The binder covers a patch of HPr, the bacterial phosphocarrier protein, formed by two helical stretches and the loops beside them. One side presents a histidine, an alanine and an arginine, while the other is greasier, with an isoleucine and two methionines.

Target sequence: MIRKTIVIVNTLGMHARPATMIVKAATKYRSDFRLIKGDTEINGKSIMGVMTLAAEFGSELELVADGVDEEFLINEISELFASKFGEE

The design is a 90-residue minibinder that meets this patch mainly through helices 1 and 3.

Starting sequence: HLTKEERKRIERERAAKEVLDDIGLMIEIVENGFSSKNPMAQRLIEKLREQARRVVEMADNKATAAELIAYHLEIEVDFKKALKAILEAQ

The predicted pose of the binder on its target:
């Protein structure tokens, strides 16, 4: 199990395109994947979950991956956030 | 290279395309997530289509990229709220 805190640095935050990119990337891996903001925990492989997470610019999220490929999953998702999903 | 007016047009067209692409993804999310007979989901899809028409109208009336980006954020907030309401009603 890997837990990693990240900050949302793309200006528009968690909108339809980043949410789709996260789910698409995460579903390639066997590990379980969760996104946590405050007291809210959602399945990171669920587009409905990711879309409903209140995750604006500057928000902190905790990434939680648990499984055989958890390190690869966390690294790819972290890179999406760090690259601002190719946004400003 | 590009004139000032050409740069403004390119920025406007890019911003409008990004909003329209996101609206397309939102419609797909709703269509895949709910029955086609769900009246709340169908109302949300119709609202998204109306918002898409408004984006095209804004671009045709030379809205700035900043105005299109601001409307994009408004659409995203409205969509998340509507999606939560549908999920909680189910």
């Amino acid at each position: 199990m890997i837990r990693k805190t990240i900050v949302i640095v793309n200006t528009l935050g968690m909108h339809a395109r980043p949410a789709t990119m996260i789910v698409k990337a995460a579903t390639k891996y066997r590990s379980d994947f969760r996104l946590i903001k405050g007291d809210t925990e959602i399945n990171g492989k669920s587009i409905m979950g990711v879309m409903t997470l209140a995750a604006e610019f500057g928000s902190e999220l905790e990434l939680v991956a648990d499984g055989v490929d958890e390190e690869f999953l966390i690294n790819e998702i972290s890179e999406l956030f760090a690259s601002k999903f190719g946004e400003e | 290279h590009l004139t000032k007016e050409e740069r403004k047009r390119i920025e406007r067209e890019r911003a409008a395309k990004e909003v329209l692409d996101d609206i397309g993804l939102m419609i797909e999310i709703v269509e895949n997530g709910f029955s086609s007979k769900n009246p709340m989901a169908q109302r949300l899809i119709e609202k998204l289509r109306e918002q898409a028409r408004r984006v095209v109208e804004m671009a045709d009336n030379k809205a700035t990229a900043a105005e299109l980006i601001a409307y994009h954020l408004e659409i995203e907030v409205d969509f998340k709220k509507a999606l939560k309401a549908i999920l909680e009603a189910q």

All structures and binding outcomes here are computed, and none is measured. Each round applies one or more swaps to the best design so far.

## Round 1: F34Y

Problem: I can only afford variants predicted to improve binding. Does F34Y qualify?

Solution: It doesn't; predicted binding falls sharply. The binder's Phe34 sits in a loop and rests against target Met48. Tyrosine adds just a hydroxyl, yet the variant has no reliable bound structure. A polar tip may be unwelcome here, though no contacts are available to confirm that.

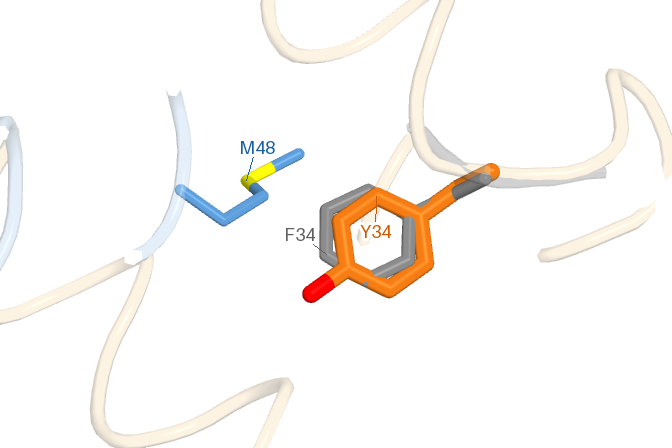
F34Y laid onto the earlier design's pose near target Met48, with the old side chain gray, the new one orange and the target's residues blue. Dashes in these pictures mark polar contacts in a single prediction; only those that persist from model to model count as bonds in the text.

## Round 2: L83W

Problem: Is L83W a gain, a loss or neutral for predicted binding?

Solution: A large loss. Leu83, on binder helix 3, fits against target Met48 and Thr52. With tryptophan, the binder cannot be placed with confidence, perhaps because the double ring is too big for that space.

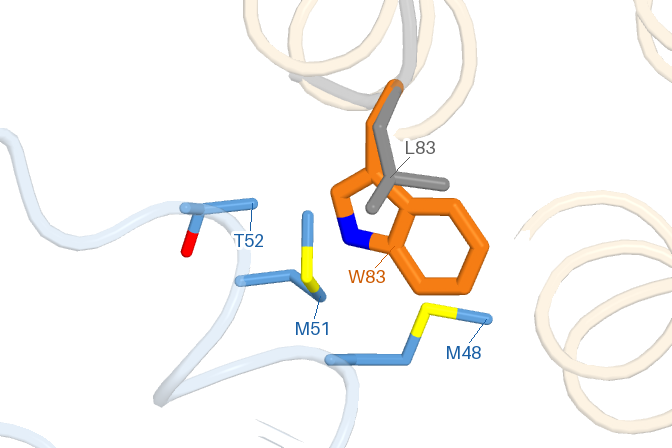
L83W laid onto the earlier design's pose, with target Met48, Met51 and Thr52.

## Round 3: E18M

Problem: With E18M, is the binder expected to become less sticky toward HPr?

Solution: No, it is predicted to be stickier, and the swap is kept. Glu18, on binder helix 1, has no lasting contact, whereas methionine reaches target Leu12. Covering that leucine with a flexible, nonpolar chain plausibly helps. Meanwhile, binder His72 picks up target His15, and binder Met26 leaves target Ala16.

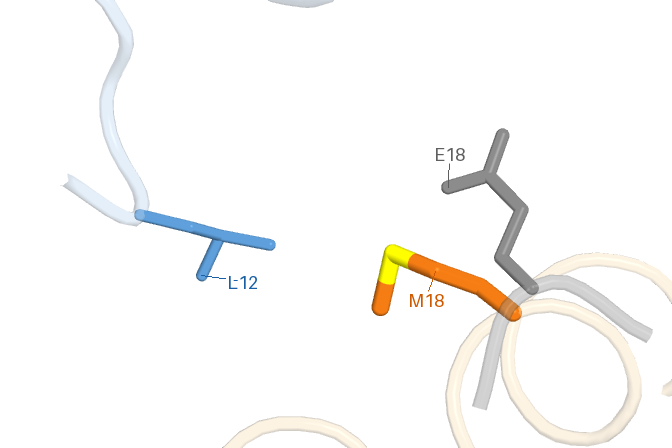
E18M beside target Leu12.

## Round 4: D22Y

Problem: I'm planning to introduce D22Y. What happens to binding?

Solution: Predicted binding decreases steeply. Asp22, on binder helix 1, hydrogen-bonds to target His15 and the backbone of Ala16 and Arg17. Tyrosine touches His15 and Arg17 but makes none of these bonds, which probably explains the drop. Binder Met18 also loses target Leu12, and binder Lys80 loses a hydrogen bond to the target's Leu53 backbone.

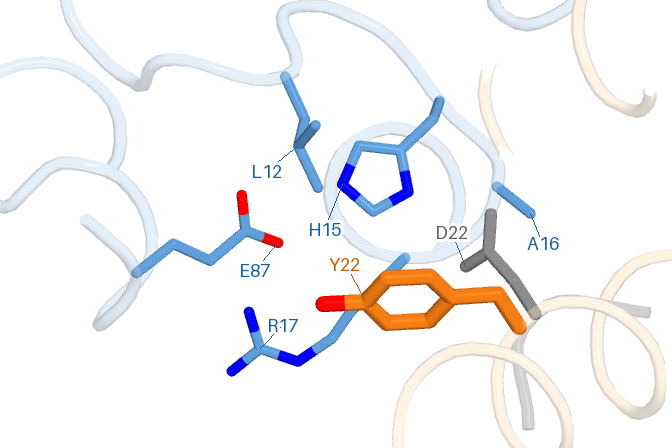
D22Y with target Leu12, His15, Ala16, Arg17 and Glu87.

## Round 5: K80W

Problem: My budget covers only predicted improvements. Does K80W make the cut?

Solution: It doesn't; modelled binding is far weaker. Lys80, on binder helix 3, lays its carbon chain on target Met51 and hydrogen-bonds to the backbone of Met14 and Leu53. Tryptophan yields no trustworthy complex. A rigid ring presumably cannot replace a slender chain whose amine reaches backbone carbonyls.

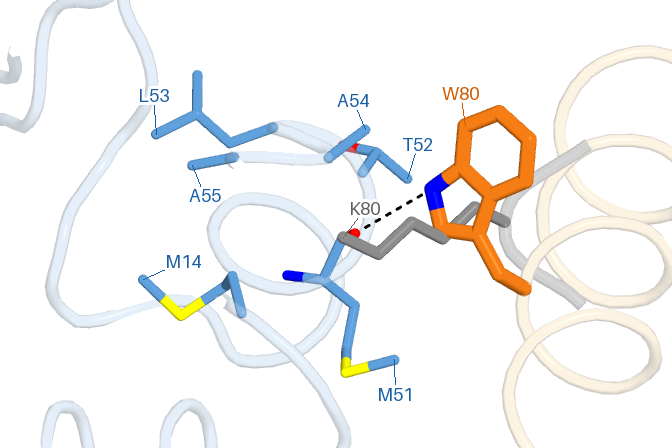
K80W with target Met14 and Met51 through Ala55.

## Round 6: H72F

Problem: Does H72F count as a gain, a loss or neutral?

Solution: A large predicted gain, so it joins E18M. On binder helix 3, the old and new rings both lie against target His15, so the contacts alone don't explain the jump. Phenylalanine may be easier to bury because it has no polar atoms to pull away from water.

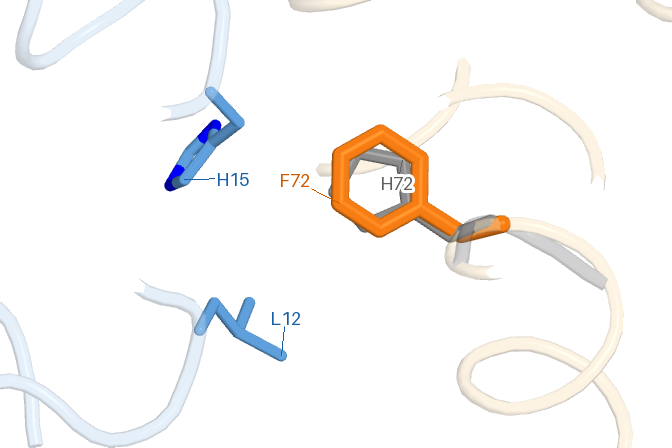
H72F with target Leu12 and His15.

## Round 7: E76T

Problem: Does E76T make the binder less sticky?

Solution: No, it is computed to be stickier, and the swap carries forward. Glutamate and threonine at this spot on binder helix 3 both touch target His15. With the partner unchanged, one possible reason is that a small, neutral side chain costs less to tuck into the interface than a charged one.

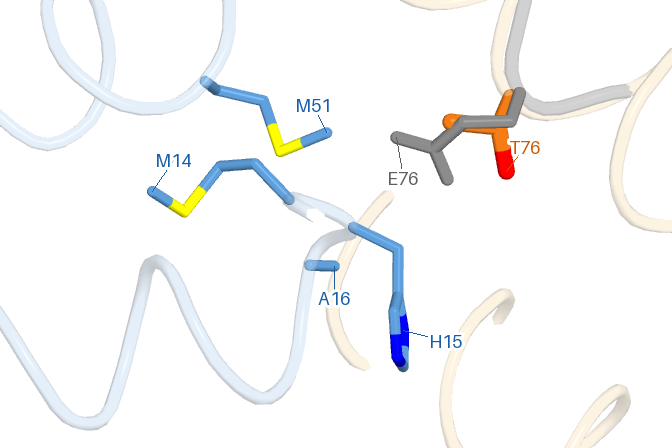
E76T with target Met14, His15, Ala16 and Met51.

## Round 8: G33T

Problem: Suppose I introduce G33T. How does binding respond?

Solution: It decreases in the prediction. Gly33, on binder helix 1, only grazes target Met48, while threonine makes fuller contact. That contact brings no net benefit, possibly because a branched side chain strains the backbone where the helix turns into a loop.

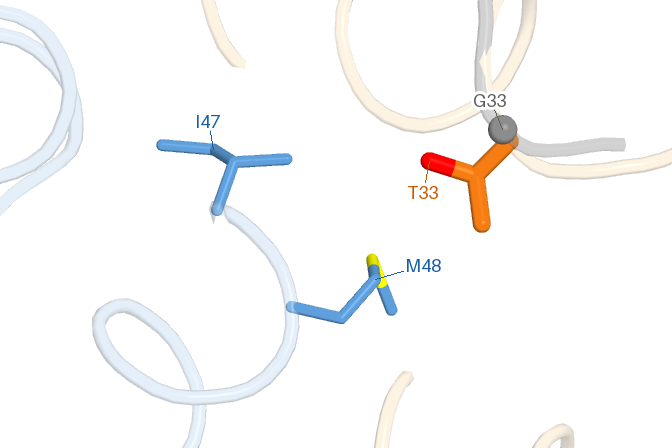
G33T with target Ile47 and Met48.

## Round 9: I29L

Problem: If I pay only for tighter predicted binding, does I29L qualify?

Solution: It doesn't; computed binding goes down. Ile29, on binder helix 1, nestles among target Ile47, Met48 and Met51, and leucine meets the same residues. The contacts leave the loss unexplained, although isoleucine's branching may match this greasy surface more closely.

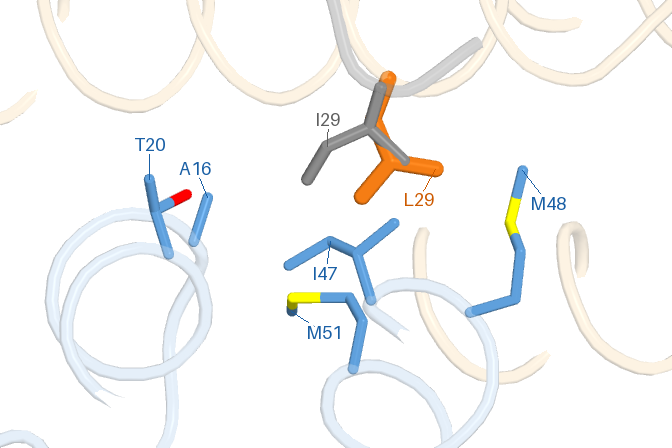
I29L with target Ala16, Thr20, Ile47, Met48 and Met51.

## Round 10: L25N

Problem: Gain, loss or neutral: which label fits L25N?

Solution: A heavy predicted loss. Leu25, on binder helix 1, covers target Ala16 and Arg17, which asparagine hardly reaches. The alanine's methyl group and the arginine's carbon stem likely prefer a nonpolar neighbor to an amide.

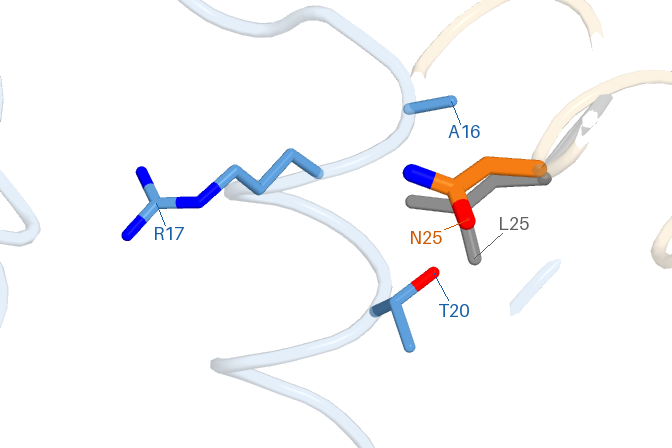
L25N with target Ala16, Arg17 and Thr20.

## Round 11: L25Y

Problem: Is the binder less sticky with L25Y?

Solution: Yes, it is predicted to be less sticky. Tyrosine keeps the binder leucine's contacts with target Ala16 and Arg17 and adds Thr20. It does less harm than asparagine, suggesting that covering this spot matters but that a large ring fits less comfortably than leucine.

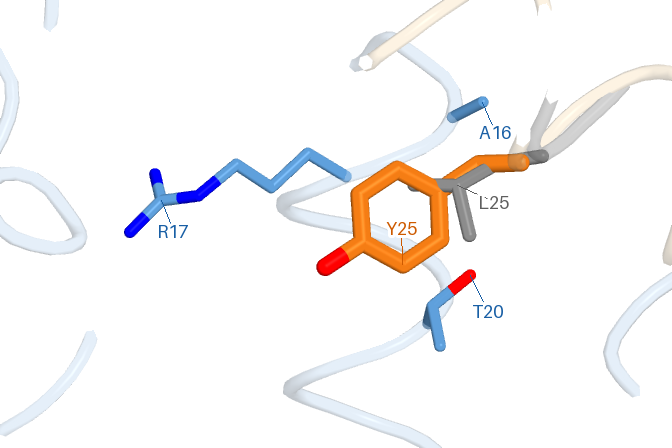
L25Y with target Ala16, Arg17 and Thr20.

## Round 12: D22E

Problem: I'm considering D22E. What does it do to binding?

Solution: Modelled binding decreases greatly. Glutamate retains the charge of binder Asp22 and its hydrogen bonds to target His15 and the Ala16 and Arg17 backbone. However, binder Lys80 loses its bond to the target's Leu53 backbone. The extra carbon may nudge the binder out of position, so length seems to matter along with charge.

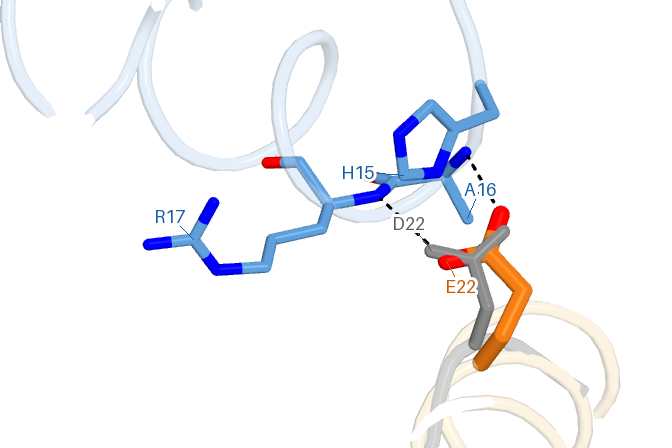
D22E with target His15, Ala16 and Arg17.

## Round 13: L25Y+F79Q+K80R

Problem: Only predicted improvements get funded. Does L25Y+F79Q+K80R qualify?

Solution: It doesn't; expected binding drops a long way. Binder Tyr25 again adds target Thr20. On helix 3, glutamine gives up Phe79's contact with target Met51. Arginine trades Lys80's backbone bonds and Met51 contact for target Thr52 and Ala54, and binder Thr76 slips off target His15. Uncovering Met51 is a plausible cost, but the blame cannot be assigned to one swap.

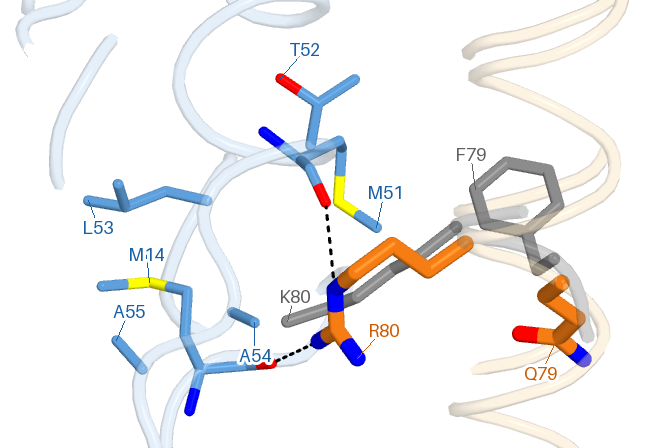
F79Q+K80R with target Met14 and Met51 through Ala55.

## Round 14: T76Y

Problem: Should T76Y be labelled a gain, a loss or neutral?

Solution: A large predicted loss. Binder Thr76 sits against target His15, and tyrosine leaves no dependable bound arrangement. Since threonine also outranks glutamate, space here is probably tight.

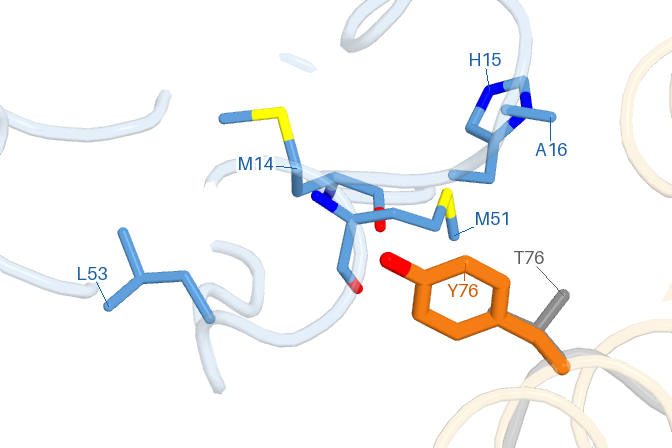
T76Y laid onto the earlier design's pose, with target Met14, His15, Ala16, Met51 and Leu53.

## Round 15: L25Y+G33M+K80V

Problem: Does L25Y+G33M+K80V leave the binder less sticky toward HPr?

Solution: Yes, far less sticky by prediction. Binder Tyr25 adds target Thr20, and Met33 reaches target Ile47 where glycine only brushed Met48. Valine keeps Lys80's contact with target Met51, but its side chain cannot make the backbone bonds.

Elsewhere, binder Glu28 gains a salt bridge to target Lys24, and binder Lys84 meets target Met48. Yet binder Ile29 loses target Met48 and Met51, and binder Phe34 loses Met48. The new contacts seem a poor trade for the central ones, though the swaps' effects cannot be separated.

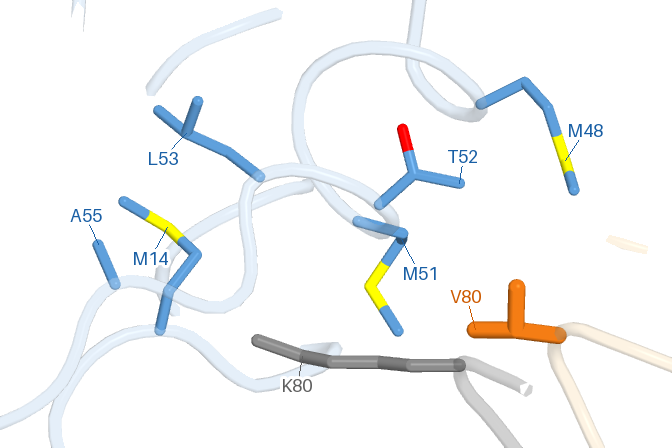
K80V with target Met14, Met48, Met51, Thr52, Leu53 and Ala55.

## Round 16: L83M

Problem: If I introduce L83M, what happens to binding?

Solution: Predicted binding decreases. In the best design so far, Leu83 spans target Met48, Met51 and Thr52. Methionine holds only Met48, which binder Ile29 no longer touches. Leucine's compact fork appears to fill this space better than either an unbranched chain or the earlier tryptophan.

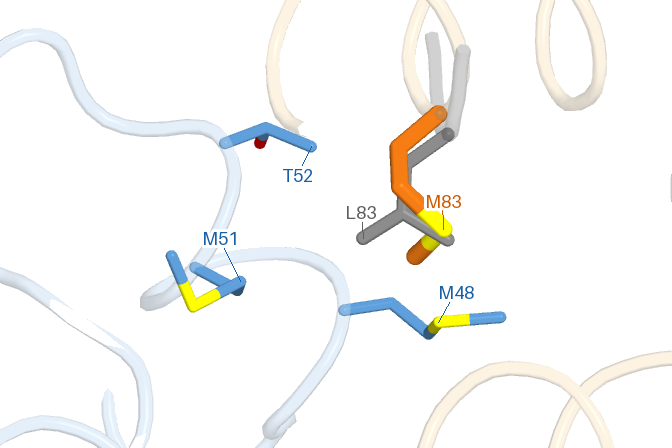
L83M with target Met48, Met51 and Thr52.

## Round 17: F72Y

Problem: Does F72Y earn a place in a budget reserved for better predicted binding?

Solution: It doesn't; computed binding falls steeply. Binder Phe72 now touches target Leu12 and His15. Tyrosine gains a hydrogen bond to His15 but loses Leu12, and binder Thr76 parts from His15. Satisfying the hydroxyl may pull the ring away from a more favorable position.

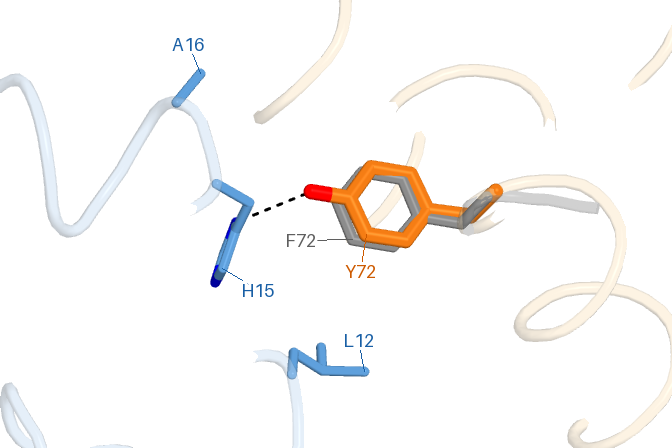
F72Y with target Leu12, His15 and Ala16.

## Round 18: A65K+F72H+V77R

Problem: Is A65K+F72H+V77R a gain, a loss or neutral?

Solution: A predicted gain, and all three swaps on binder helix 3 are kept. Lys65 forms a salt bridge with target Glu88, where alanine had no stable contact. The restored His72 touches target Leu12 but lacks phenylalanine's contact with His15. Neither valine nor arginine at position 77 steadily touches HPr.

Binder Met18 also moves from target Leu12 to Glu87, binder Met26 regains target Ala16, and binder Lys80 adds a bond to the target's Met51 backbone. The salt bridge is an appealing explanation, but no variant isolates it, and the trio may succeed despite giving up Phe72.

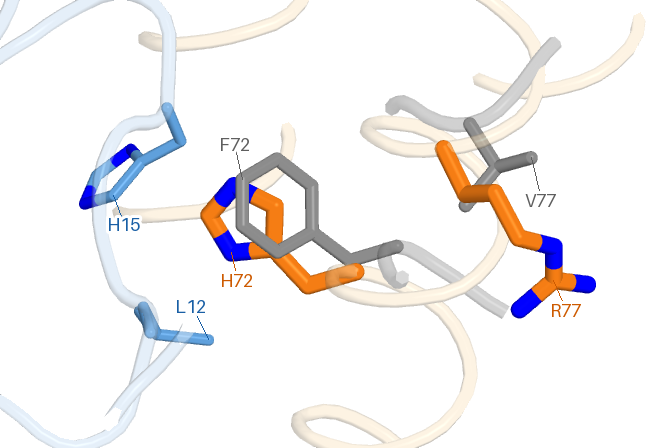
F72H+V77R with target Leu12 and His15.

## Round 19: L25F

Problem: With L25F, does the binder become less sticky?

Solution: Yes, it is modelled as less sticky. Phenylalanine keeps binder Leu25's contacts with target Ala16 and Arg17 and adds Thr20, just as tyrosine does. Since both rings lose to leucine, their bulk or shape is a likelier problem than tyrosine's hydroxyl.

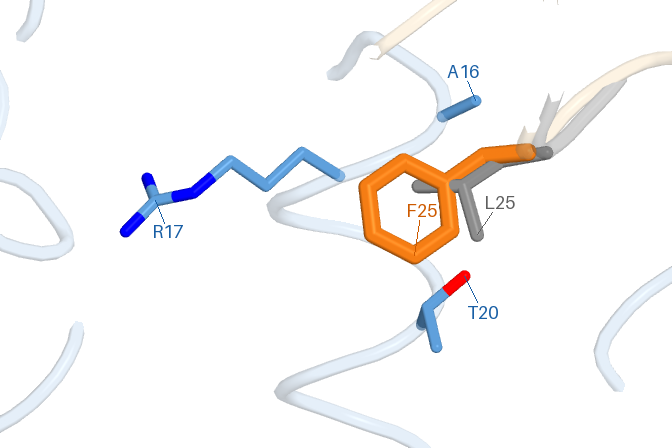
L25F with target Ala16, Arg17 and Thr20.

## What HPr wants from a binder

The overall best design comes from round 18 and differs from the start by E18M+A65K+E76T+V77R. Its predicted binding is far better than the start's, and its interface is modelled with confidence.

Final sequence: HLTKEERKRIERERAAKMVLDDIGLMIEIVENGFSSKNPMAQRLIEKLREQARRVVEMADNKATKAELIAYHLEITRDFKKALKAILEAQ

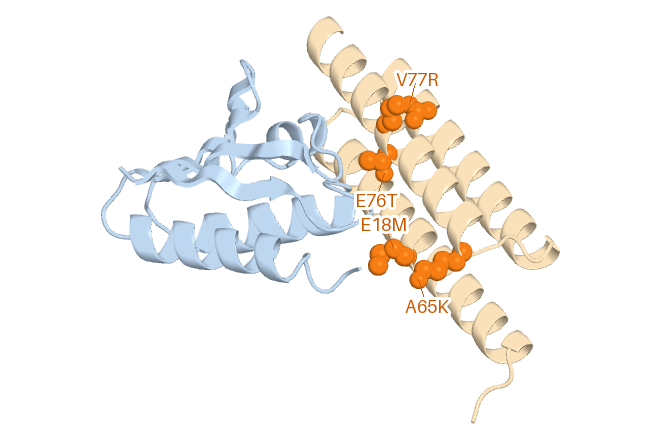
The whole final complex, with the target pale blue, the binder pale orange and the side chains that differ from the start as orange spheres.

The predictions favor two precise polar anchors on the binder. A short acid, Asp22, bonds to target His15 and the neighboring backbone, while a long, slender Lys80 reaches the backbone of target Met14, Met51 and Leu53. They also favor closely fitted nonpolar side chains, with binder Leu25 over target Ala16 and Arg17, and binder Ile29, Phe34 and Leu83 around target Met48 and Met51. Binder Phe79 belongs to that cluster too, though it is never tested alone.

Near target Leu12 and His15, the predictions prefer methionine to glutamate at binder position 18, and a small, neutral threonine at 76. At 72, single swaps favor phenylalanine, although the best design carries histidine together with Lys65 and Arg77.

The changes to avoid, on this computed evidence, are longer side chains at binder position 22, rings or a small amide at 25, added hydroxyls at 34 and 72, threonine in place of Gly33, and bulky aromatics at 76, 80 and 83. An extra contact is not enough to improve predicted binding, especially when it disturbs the anchors or the packing around the target's methionines.